Scientist: The target is a DUF3888 domain-containing protein from Clostridium, possibly a single domain of it: MMLLRPTIQQGVDDYYKRYFTETPGVGSGPVEILDIRKDSNGGYDITVNVLPYYGPHNSVGKDQMLLYVTENSTEIKSFQHLESYEIYGSYQDYIIQWPPS

The starting binder is an antibody Fv: VH: EVQLVESGGSVVQPGRALRLSCAASGITISDYDMYWVRQAPGKGLEWLGVIFRNDDLTYYADSVKGRFTISRDNSKNTLYLQMNSLRIEDTAVYYCAKRKVRRPGQPTFNDVWGQGTTVTVSS VL: QSVLTQPRSVSGSPGQSVTISCTGTSSDVGYSKRFSWYQQHPGKAPKFMIYDVSPSSSGVPDRFSGSKSGNTASLIISGLQAEDEADYYCSSYTSDDELVFGGGTQLTVL

This is the structural model for those sequences.
């Protein structure tokens, strides 16, 4: 799980940078593993849900990623934005535009 | 269809306690931040507090802090408002509401409010 | 007293446009914050109408729109109809993540 978090954060940053002036974090927050499958090449396809957030409690979205993991690398094969959540307080200042549904 | 249904409102004496329920259907309540809002007779809307989906952290309005507690029971898909040390000024219609979200197929953000349950605090 | 200030009442005739204002009265709300608008008919729960300045959720007529200038949000109702007679509330979040409502504006259609 710790090994995946930098790649997951990169996917979140790449998606949200056009929508928010500061991209939300995944940090030590929850990552839900939905599926793990080994491919014929010895790598793993891992499907995860993640809840990027600001501060201690303002989740901004729910996002699903397909990761390809080998001994030496982790990469994002796909990214899907599933939900946007209302943003609270001063974090509203980060919004350029909402992600499309 | 997403519905929120409040219940448990009644007539109680000052100083007593009362617990309100907010039963949800069409959503899993633990997936969302949830609010309580009240409206005294002839008055405007007053936010009372929130329970966040992350860590079930709660925030309260100053008017009820220390007296009211928000909780949820995920096995019953139900939100609660425990009201202690009730005062006459707590007389109101109480609503539960879900944080606004935008999902695939929706043109904008949407929220859901219950129909309200009435609490009357009188001697 | 609310940190979001609305006029107590406004009125208009059928077919006219009316504007309901909502002004943040502290640095915690207003200028940089997004506003929402709710409609409430007597005996009913509030109905969500406008998020920020965008047109509304599904089922809200196009004649309802929002705007914002500085720490003041406005709900604009064009082509006023009898069923628009209701109470209208703005809301916003404080920097402490508390949801606040304006005091409400009673719209009368004459």
């Amino acid at each position: 799980m710790m090994l995946l978090r930098p790649t997951i954060q990169q996917g979140v940053d790449d998606y949200y940078k056009r929508y928010f002036t500061e991209t939300p974090g995944v940090g030590s927050g929850p990552v839900e593993i939905l599926d793990i499958r080994k491919d014929s090449n010895g790598g793993y396809d891992i499907t995860v849900n993640v809840l990027p957030y600001y501060g201690p409690h303002n989740s901004v979205g729910k996002d699903q990623m397909l990761l390809y993991v080998t001994e030496n690398s982790t990469e994002i094969k796909s990214f899907q934005h599933l939900e946007s959540y209302e943003i609270y307080g001063s974090y509203q200042d980060y919004i350029i535009q909402w992600p499309p549904s | 269809e997403v519905q929120l249904v409040e219940s448990g409102g009644s007539v109680v004496q000052p100083g007593r306690a009362l617990r309100l329920s907010c039963a949800a259907s069409g959503i899993t309540i633990s997936d969302y931040d949830m609010y309580w809002v009240r409206q005294a007779p002839g008055k405007g809307l007053e936010w009372l507090g929130v329970i966040f989906r992350n860590d079930d952290l709660t925030y309260y309005a100053d008017s009820v802090k220390g007296r009211f507690t928000i909780s949820r029971d995920n096995s019953k898909n139900t939100l609660y408002l425990q009201m202690n040390s009730l005062r006459i000024e707590d007389t109101a219609v109480y609503y539960c509401a879900k944080r606004k979200v935008r999902r695939p197929g929706q043109p904008t953000f949407n929220d859901v409010w219950g129909q309200g349950t009435t609490v009357t605090v009188s001697s | 007293q609310s940190v979001l200030t609305q006029p107590r009442s406004v009125s208009g005739s059928p077919g006219q446009s009316v504007t309901i204002s909502c002004t943040g009265t502290s640095s915690d709300v207003g200028y940089s914050k997004r506003f929402s608008w709710y409609q409430q008919h007597p005996g009913k729960a509030p109905k969500f109408m406008i998020y920020d300045v965008s047109p509304s959720s599904s089922g809200v007529p196009d004649r309802f729109s929002g705007s914002k200038s500085g720490n003041t949000a406005s709900l604009i109702i064009s082509g006023l109809q009898a069923e628009d007679e209701a109470d209208y509330y703005c809301s916003s979040y404080t920097s402490d993540d508390e949801l606040v409502f304006g005091g409400g504006t009673q719209l009368t259609v004459l």

Where is the site?

Colleague: Mostly along the target's C-terminal stretch, from the H81–S84 strand through loops and a short helical segment to S101, plus loop residues around H57. All structures and binding effects here are computed, not measured. Numbering is sequential along each chain; binder residues carry VH or VL, and the rest are the target's.

Scientist: Take VH Y35V/P104R. VH Y35 grazes E86 and Y88, and VH P104 rests on L82. Is the variant predicted to be better, worse or the same?

Colleague: Worse, so the starting design remains the current lead. No reliable pose emerges. Losing the tyrosine's bulk or the proline's rigidity could be responsible.

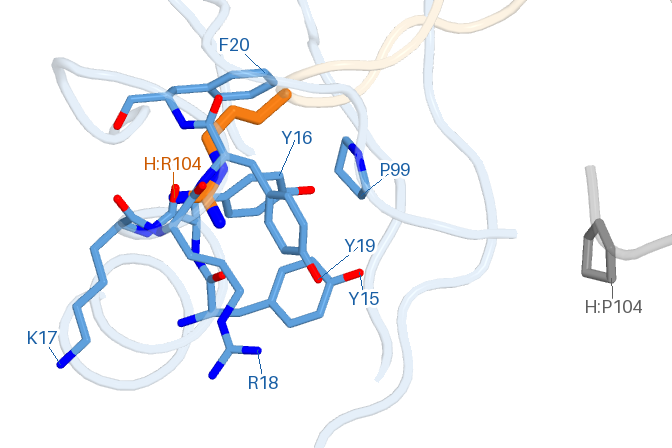
VH P104R overlaid on the earlier pose near target Y19, F20 and P99, with the old side chain gray, the new one orange and the target blue. These views use one predicted model apiece and draw its polar contacts as dashes; some don't hold up in repeat predictions, and the text doesn't count them.

Scientist: VH R99 lies against E86 and Y88, and VH F109 against S84, Y85 and W98. Does VH R99K/F109L make a better or worse binder?

Colleague: A worse one, by prediction, with no dependable pose. Both edits remove flat groups suited to packing on aromatics, but their effects can't be separated.

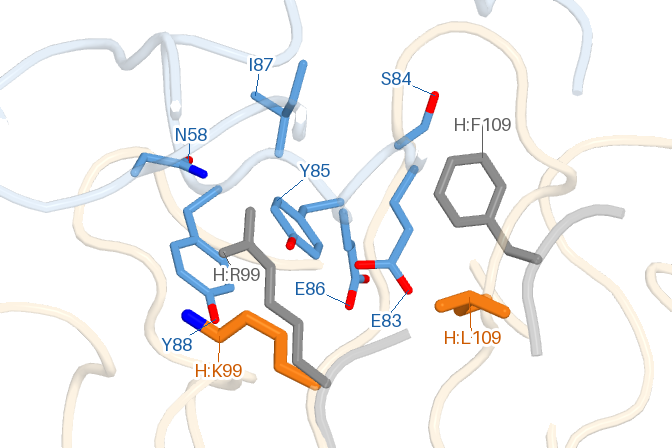
VH R99K/F109L overlaid on the earlier pose, near target S84, Y85, E86 and Y88.

Scientist: With VH F109R alone replacing that ring on S84, Y85 and W98, is modelled binding tighter or looser?

Colleague: Looser. The pose is uncertain, but a flexible, charged chain probably suits this aromatic patch poorly, even with acidic E86 nearby.

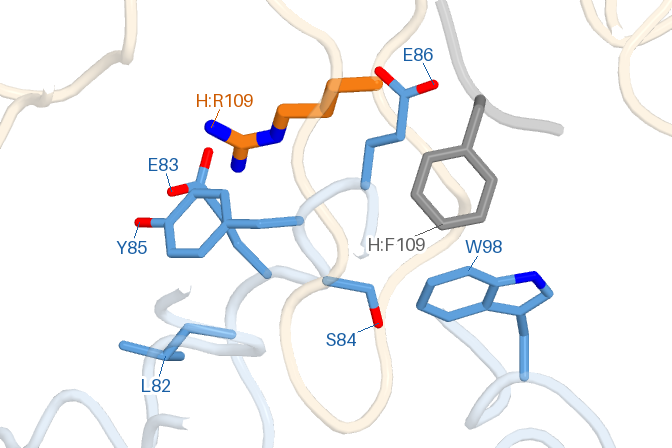
VH F109R overlaid on the earlier pose, near target S84, Y85 and W98.

Scientist: VH R103 packs on E83 and forms a salt bridge with it. Is VH R103H likely to be stickier?

Colleague: No, likely about unchanged, and the current lead stays. Histidine keeps the packing without the salt bridge, and VH D33 loses its hydrogen bond to Y88. The charge pair seems dispensable.

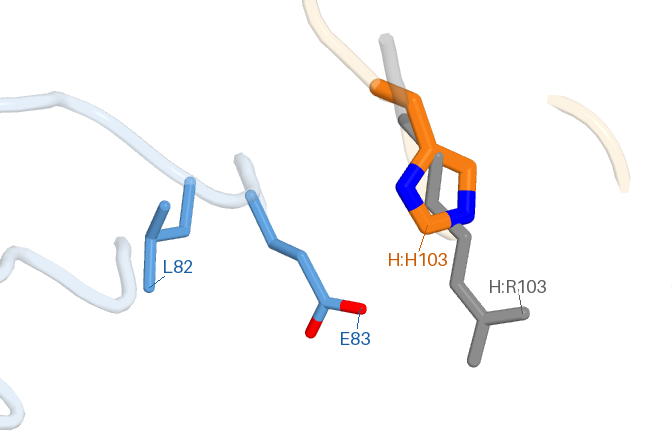
VH R103H beside target L82 and E83.

Scientist: VH R102 hydrogen-bonds to S84, backbone to backbone. How would VH R102I change the interaction?

Colleague: It is predicted to weaken it, leaving no trustworthy pose. That bond needs no particular side chain, so the contacts don't explain the loss.

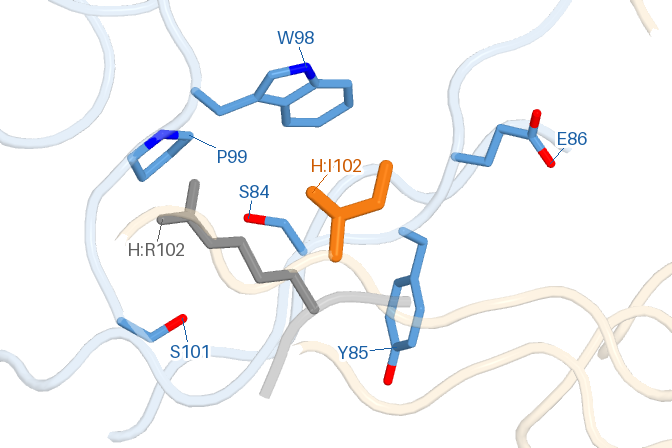
VH R102I near target S84, W98 and P99.

Scientist: In VH Y35N/G105V, the tyrosine being replaced skims E86 and Y88, and the glycine skims S101. Better, worse or the same?

Colleague: Worse in the prediction, without a settled pose. Valine might restrict a turn that glycine permits, or the tyrosine may support neighboring loops.

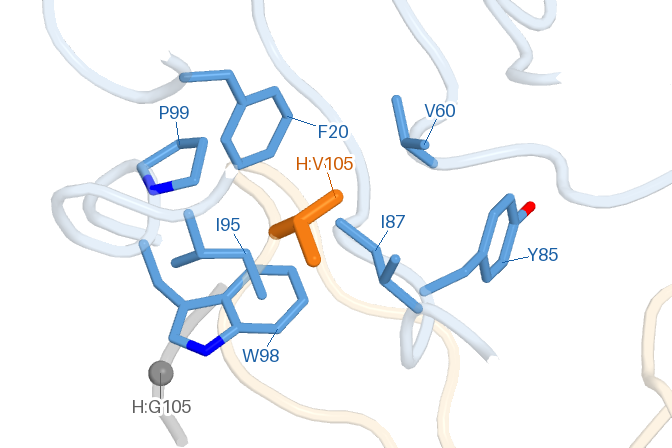
VH G105V overlaid on the earlier pose, near target I95, W98 and P99.

Scientist: Consider VH L57S/VL K33Y. VH L57 only brushes H57, while VL K33 brushes G89, S90 and Q92. A better or worse binder?

Colleague: A far better one, as computed, and it becomes the current lead. VL Y33 packs on all three residues and hydrogen-bonds to the S90 backbone, although VL R34 stops packing on Q92. VH S57 remains marginal. A ring lying over the exposed backbone near G89 is a plausible source of the gain, but this pair doesn't isolate it.

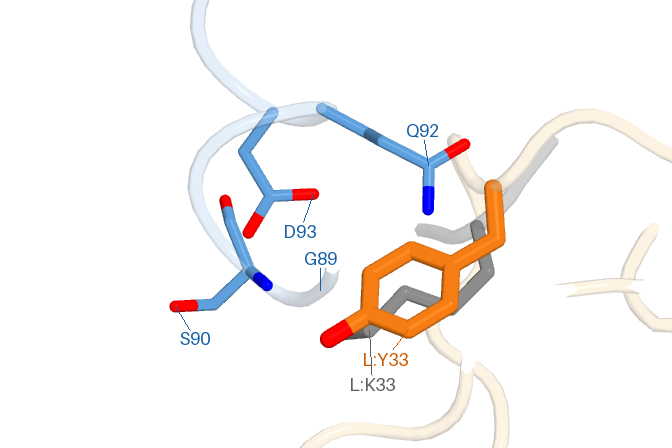
VL K33Y beside target G89, S90, Q92 and D93.

Scientist: VH F52 sits against H57 and Y88. Does VH F52L bind more tightly or more loosely than the current lead?

Colleague: More loosely, the prediction says. Leucine keeps H57 but loses Y88, and a new hydrogen bond from VH R99 to N58 doesn't make up the difference. Spanning both rings probably takes phenylalanine's broader face.

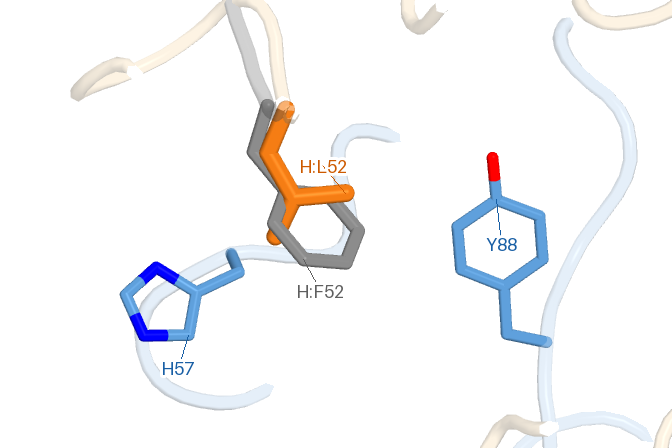
VH F52L with target H57 and Y88.

Scientist: Is VH F109W, replacing the phenylalanine on S84, Y85 and W98, likely to be stickier?

Colleague: Yes, likely stickier, and it is now the current lead. Tryptophan keeps those contacts and adds E86. Nearby, VH R102 gains a hydrogen bond to the P99 backbone, and the VH Q106 backbone gains one to S101. The larger ring seems to fill the patch more completely.

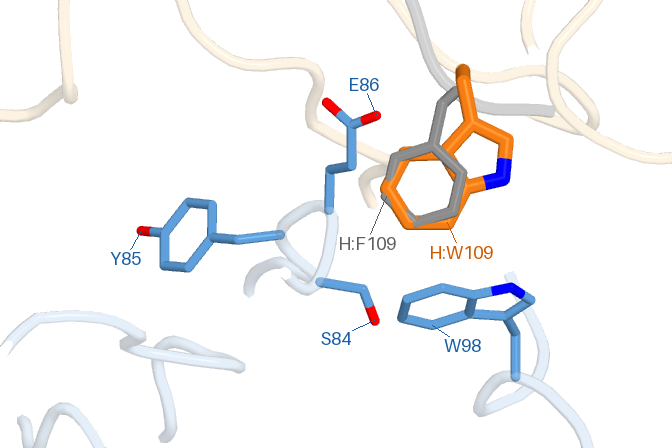
VH F109W among target S84, Y85, E86 and W98.

Scientist: VL Y33 covers G89, S90 and Q92 and bonds to the S90 backbone. What would the reversion VL Y33K do?

Colleague: It should weaken binding, by the model. Lysine keeps Q92 and forms a salt bridge with D93, but gives up G89 and S90. This isolates the tyrosine's value: its packing and hydrogen bond appear to be worth more than the charge pair.

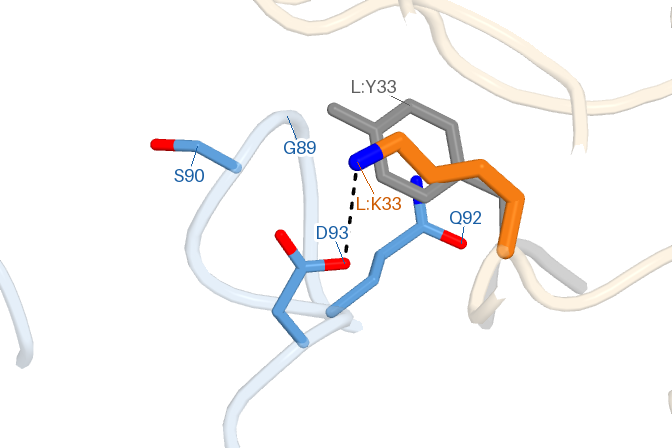
VL Y33K near target G89, S90, Q92 and D93.

Scientist: The framework residue VL Y51 lies against E86 and W98. Is VL Y51R better, worse or the same?

Colleague: Far worse in the prediction, with no credible pose. Arginine could in principle pair with E86, but the tyrosine's ring is probably needed to support this surface.

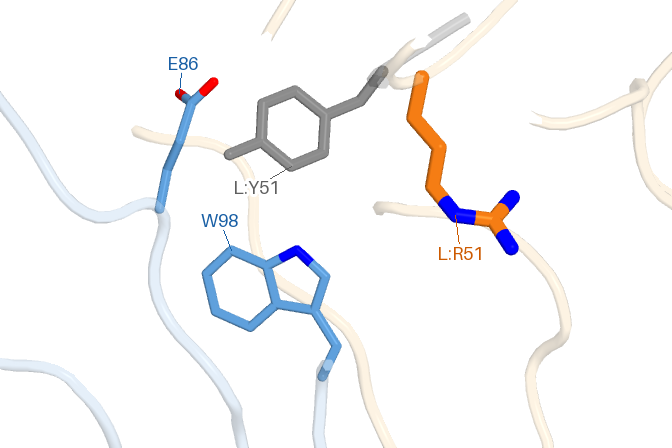
VL Y51R near target E86 and W98.

Scientist: VH R102 now bonds to the backbones of both S84 and P99. Does VH R102W give a better or worse binder?

Colleague: A far better predicted binder, which becomes the current lead. Tryptophan keeps the S84 backbone bond and packs on S84, P99 and P100. VH W109 also reaches P99, though some hydrogen bonds go, including the one from VH K100 to the E86 backbone. Proline rings pack well against aromatic faces, which may explain why tryptophan helps where isoleucine did not.

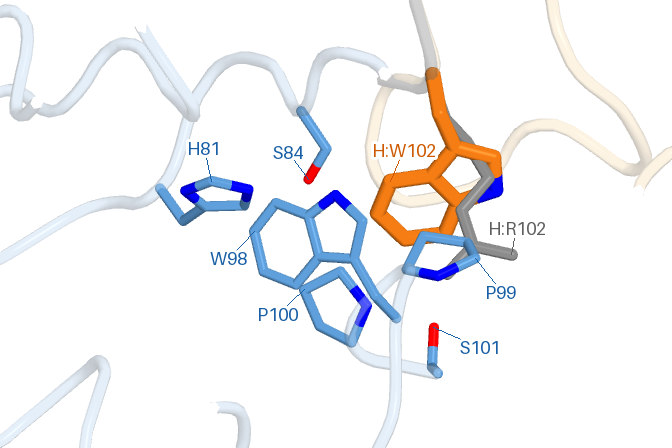
VH R102W with target S84, P99 and P100.

Scientist: VH R53 rests on L51. Is binding expected to be tighter or looser with VH R53Q?

Colleague: Looser. Glutamine only grazes L51, S59 and Y85. VH Y32 gains contacts, but VH W102 loses its packing on S84, P99 and P100. Arginine's reach may help hold the Fv in an orientation that seats that tryptophan.

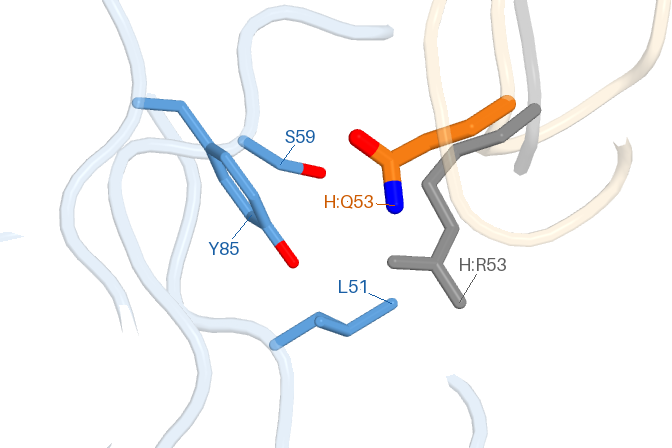
VH R53Q near target L51, S59 and Y85.

Scientist: VH W109 presses on S84, Y85, E86 and P99. Would VH W109L be stickier?

Colleague: No, likely far less sticky. Leucine holds no steady contact, and VH W102 slips off P100. Being hydrophobic seems insufficient here, since the predictions place tryptophan above phenylalanine and disfavor both leucine and arginine.

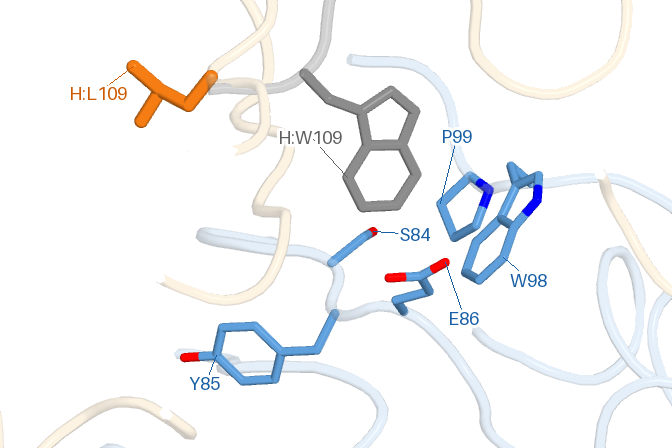
VH W109L near target S84, Y85, E86 and P99.

Scientist: VL S32 hydrogen-bonds to D93. VL Y93 packs on E86 and Y88, bonds to E86, and reaches Q92 through its backbone. How would VL S32V/Y93S affect the interaction?

Colleague: It is predicted to weaken it greatly. Valine has no hydroxyl for D93 and makes no lasting contact. VL S93 touches Y88 and bonds to Q92 and the G89 backbone, but loses E86, while VL Y33 loses its S90 bond. Either edit could be the cause.

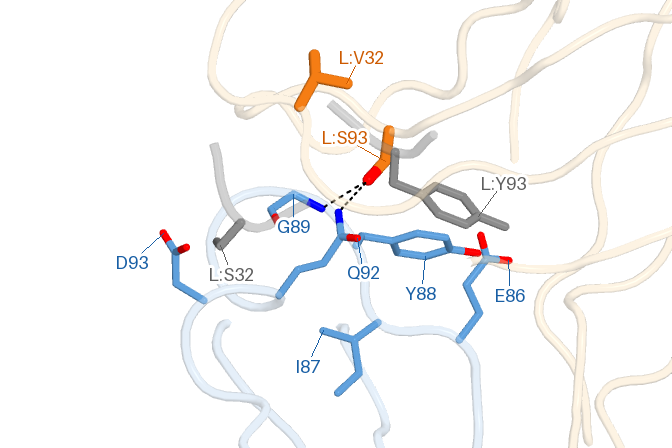
VL S32V/Y93S near target E86, Y88, G89, Q92 and D93.

Scientist: VH F52 still lies on H57 and Y88. On the current lead, is VH F52L better, worse or the same?

Colleague: Far worse, as modelled. Leucine now makes only glancing contact with H57, N58 and Y88, and a new bond from VH N54 to the H57 backbone doesn't compensate. Losses in both backgrounds suggest the ring matters.

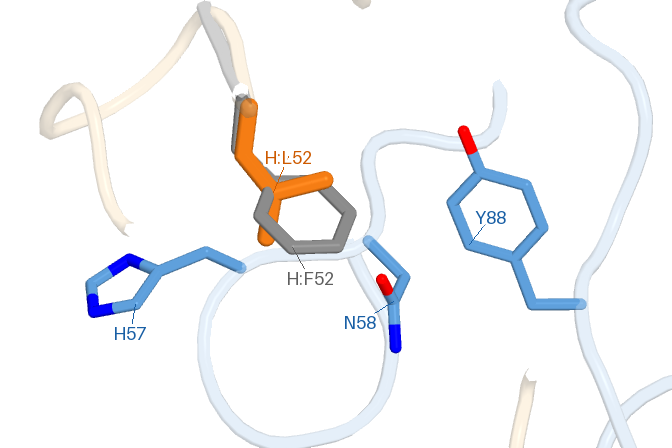
VH F52L near target H57, N58 and Y88.

Scientist: VH P104 now packs on H81. Does VH P104D make a better or worse binder?

Colleague: A far worse one, by prediction. Aspartate packs on L82 and forms a backbone-to-backbone bond with it, yet VH W102 loses P100. Proline may hold the loop in shape, and a negative charge near E83 may also be unfavorable.

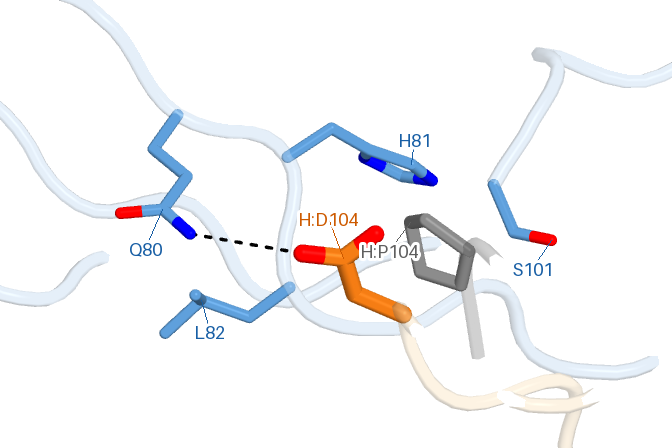
VH P104D near target H81, L82 and S101.

Scientist: In VH D55S/VL Y33R, the outgoing aspartate skirts P56 and H57, and the tyrosine covers G89, S90 and Q92, bonding to the S90 backbone. Tighter or looser?

Colleague: Far looser in the prediction, with no reliable pose. That fits the earlier loss with lysine at VL 33, although VH D55S may contribute.

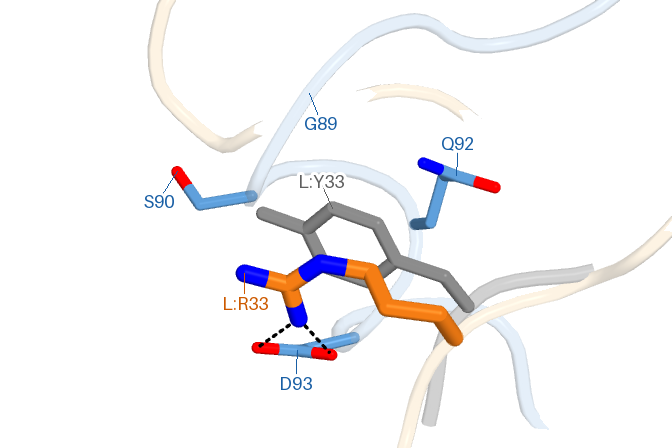
VL Y33R overlaid on the earlier pose, near target G89, S90, Q92 and D93.

Scientist: Which design is best overall?

Colleague: The one carrying VH L57S/R102W/F109W and VL K33Y. It is predicted to bind far better than the start, with a confidently modelled interface: VH: EVQLVESGGSVVQPGRALRLSCAASGITISDYDMYWVRQAPGKGLEWLGVIFRNDDSTYYADSVKGRFTISRDNSKNTLYLQMNSLRIEDTAVYYCAKRKVWRPGQPTWNDVWGQGTTVTVSS VL: QSVLTQPRSVSGSPGQSVTISCTGTSSDVGYSYRFSWYQQHPGKAPKFMIYDVSPSSSGVPDRFSGSKSGNTASLIISGLQAEDEADYYCSSYTSDDELVFGGGTQLTVL

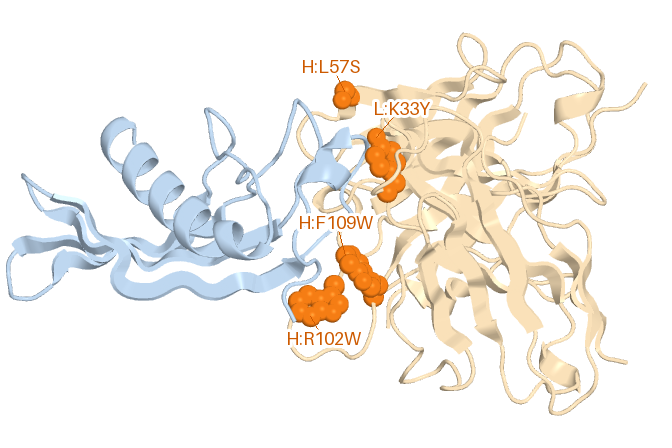
The final complex, with the target pale blue, the binder pale orange and side chains that differ from the start as orange spheres.

Scientist: What does this target want from a binder?

Colleague: The predictions favor broad aromatic side chains: tryptophan at VH 102 against P99 and P100, tryptophan at VH 109 over S84 to E86, tyrosine at VL 33 along G89, S90 and Q92, phenylalanine at VH 52 across H57 and Y88, and tyrosine at VL 51. They also favor keeping VH R53 on L51 and VH P104 in its loop. VH R99, VL S32 and VL Y93 supply hydrogen bonds that look worth keeping, though each was changed only in a pair, and VH 103 tolerates histidine.

They disfavor shrinking the key rings to leucine, placing isoleucine at VH 102 or aspartate at VH 104, and trading aromatics for lysine or arginine, even beside the target's acidic residues.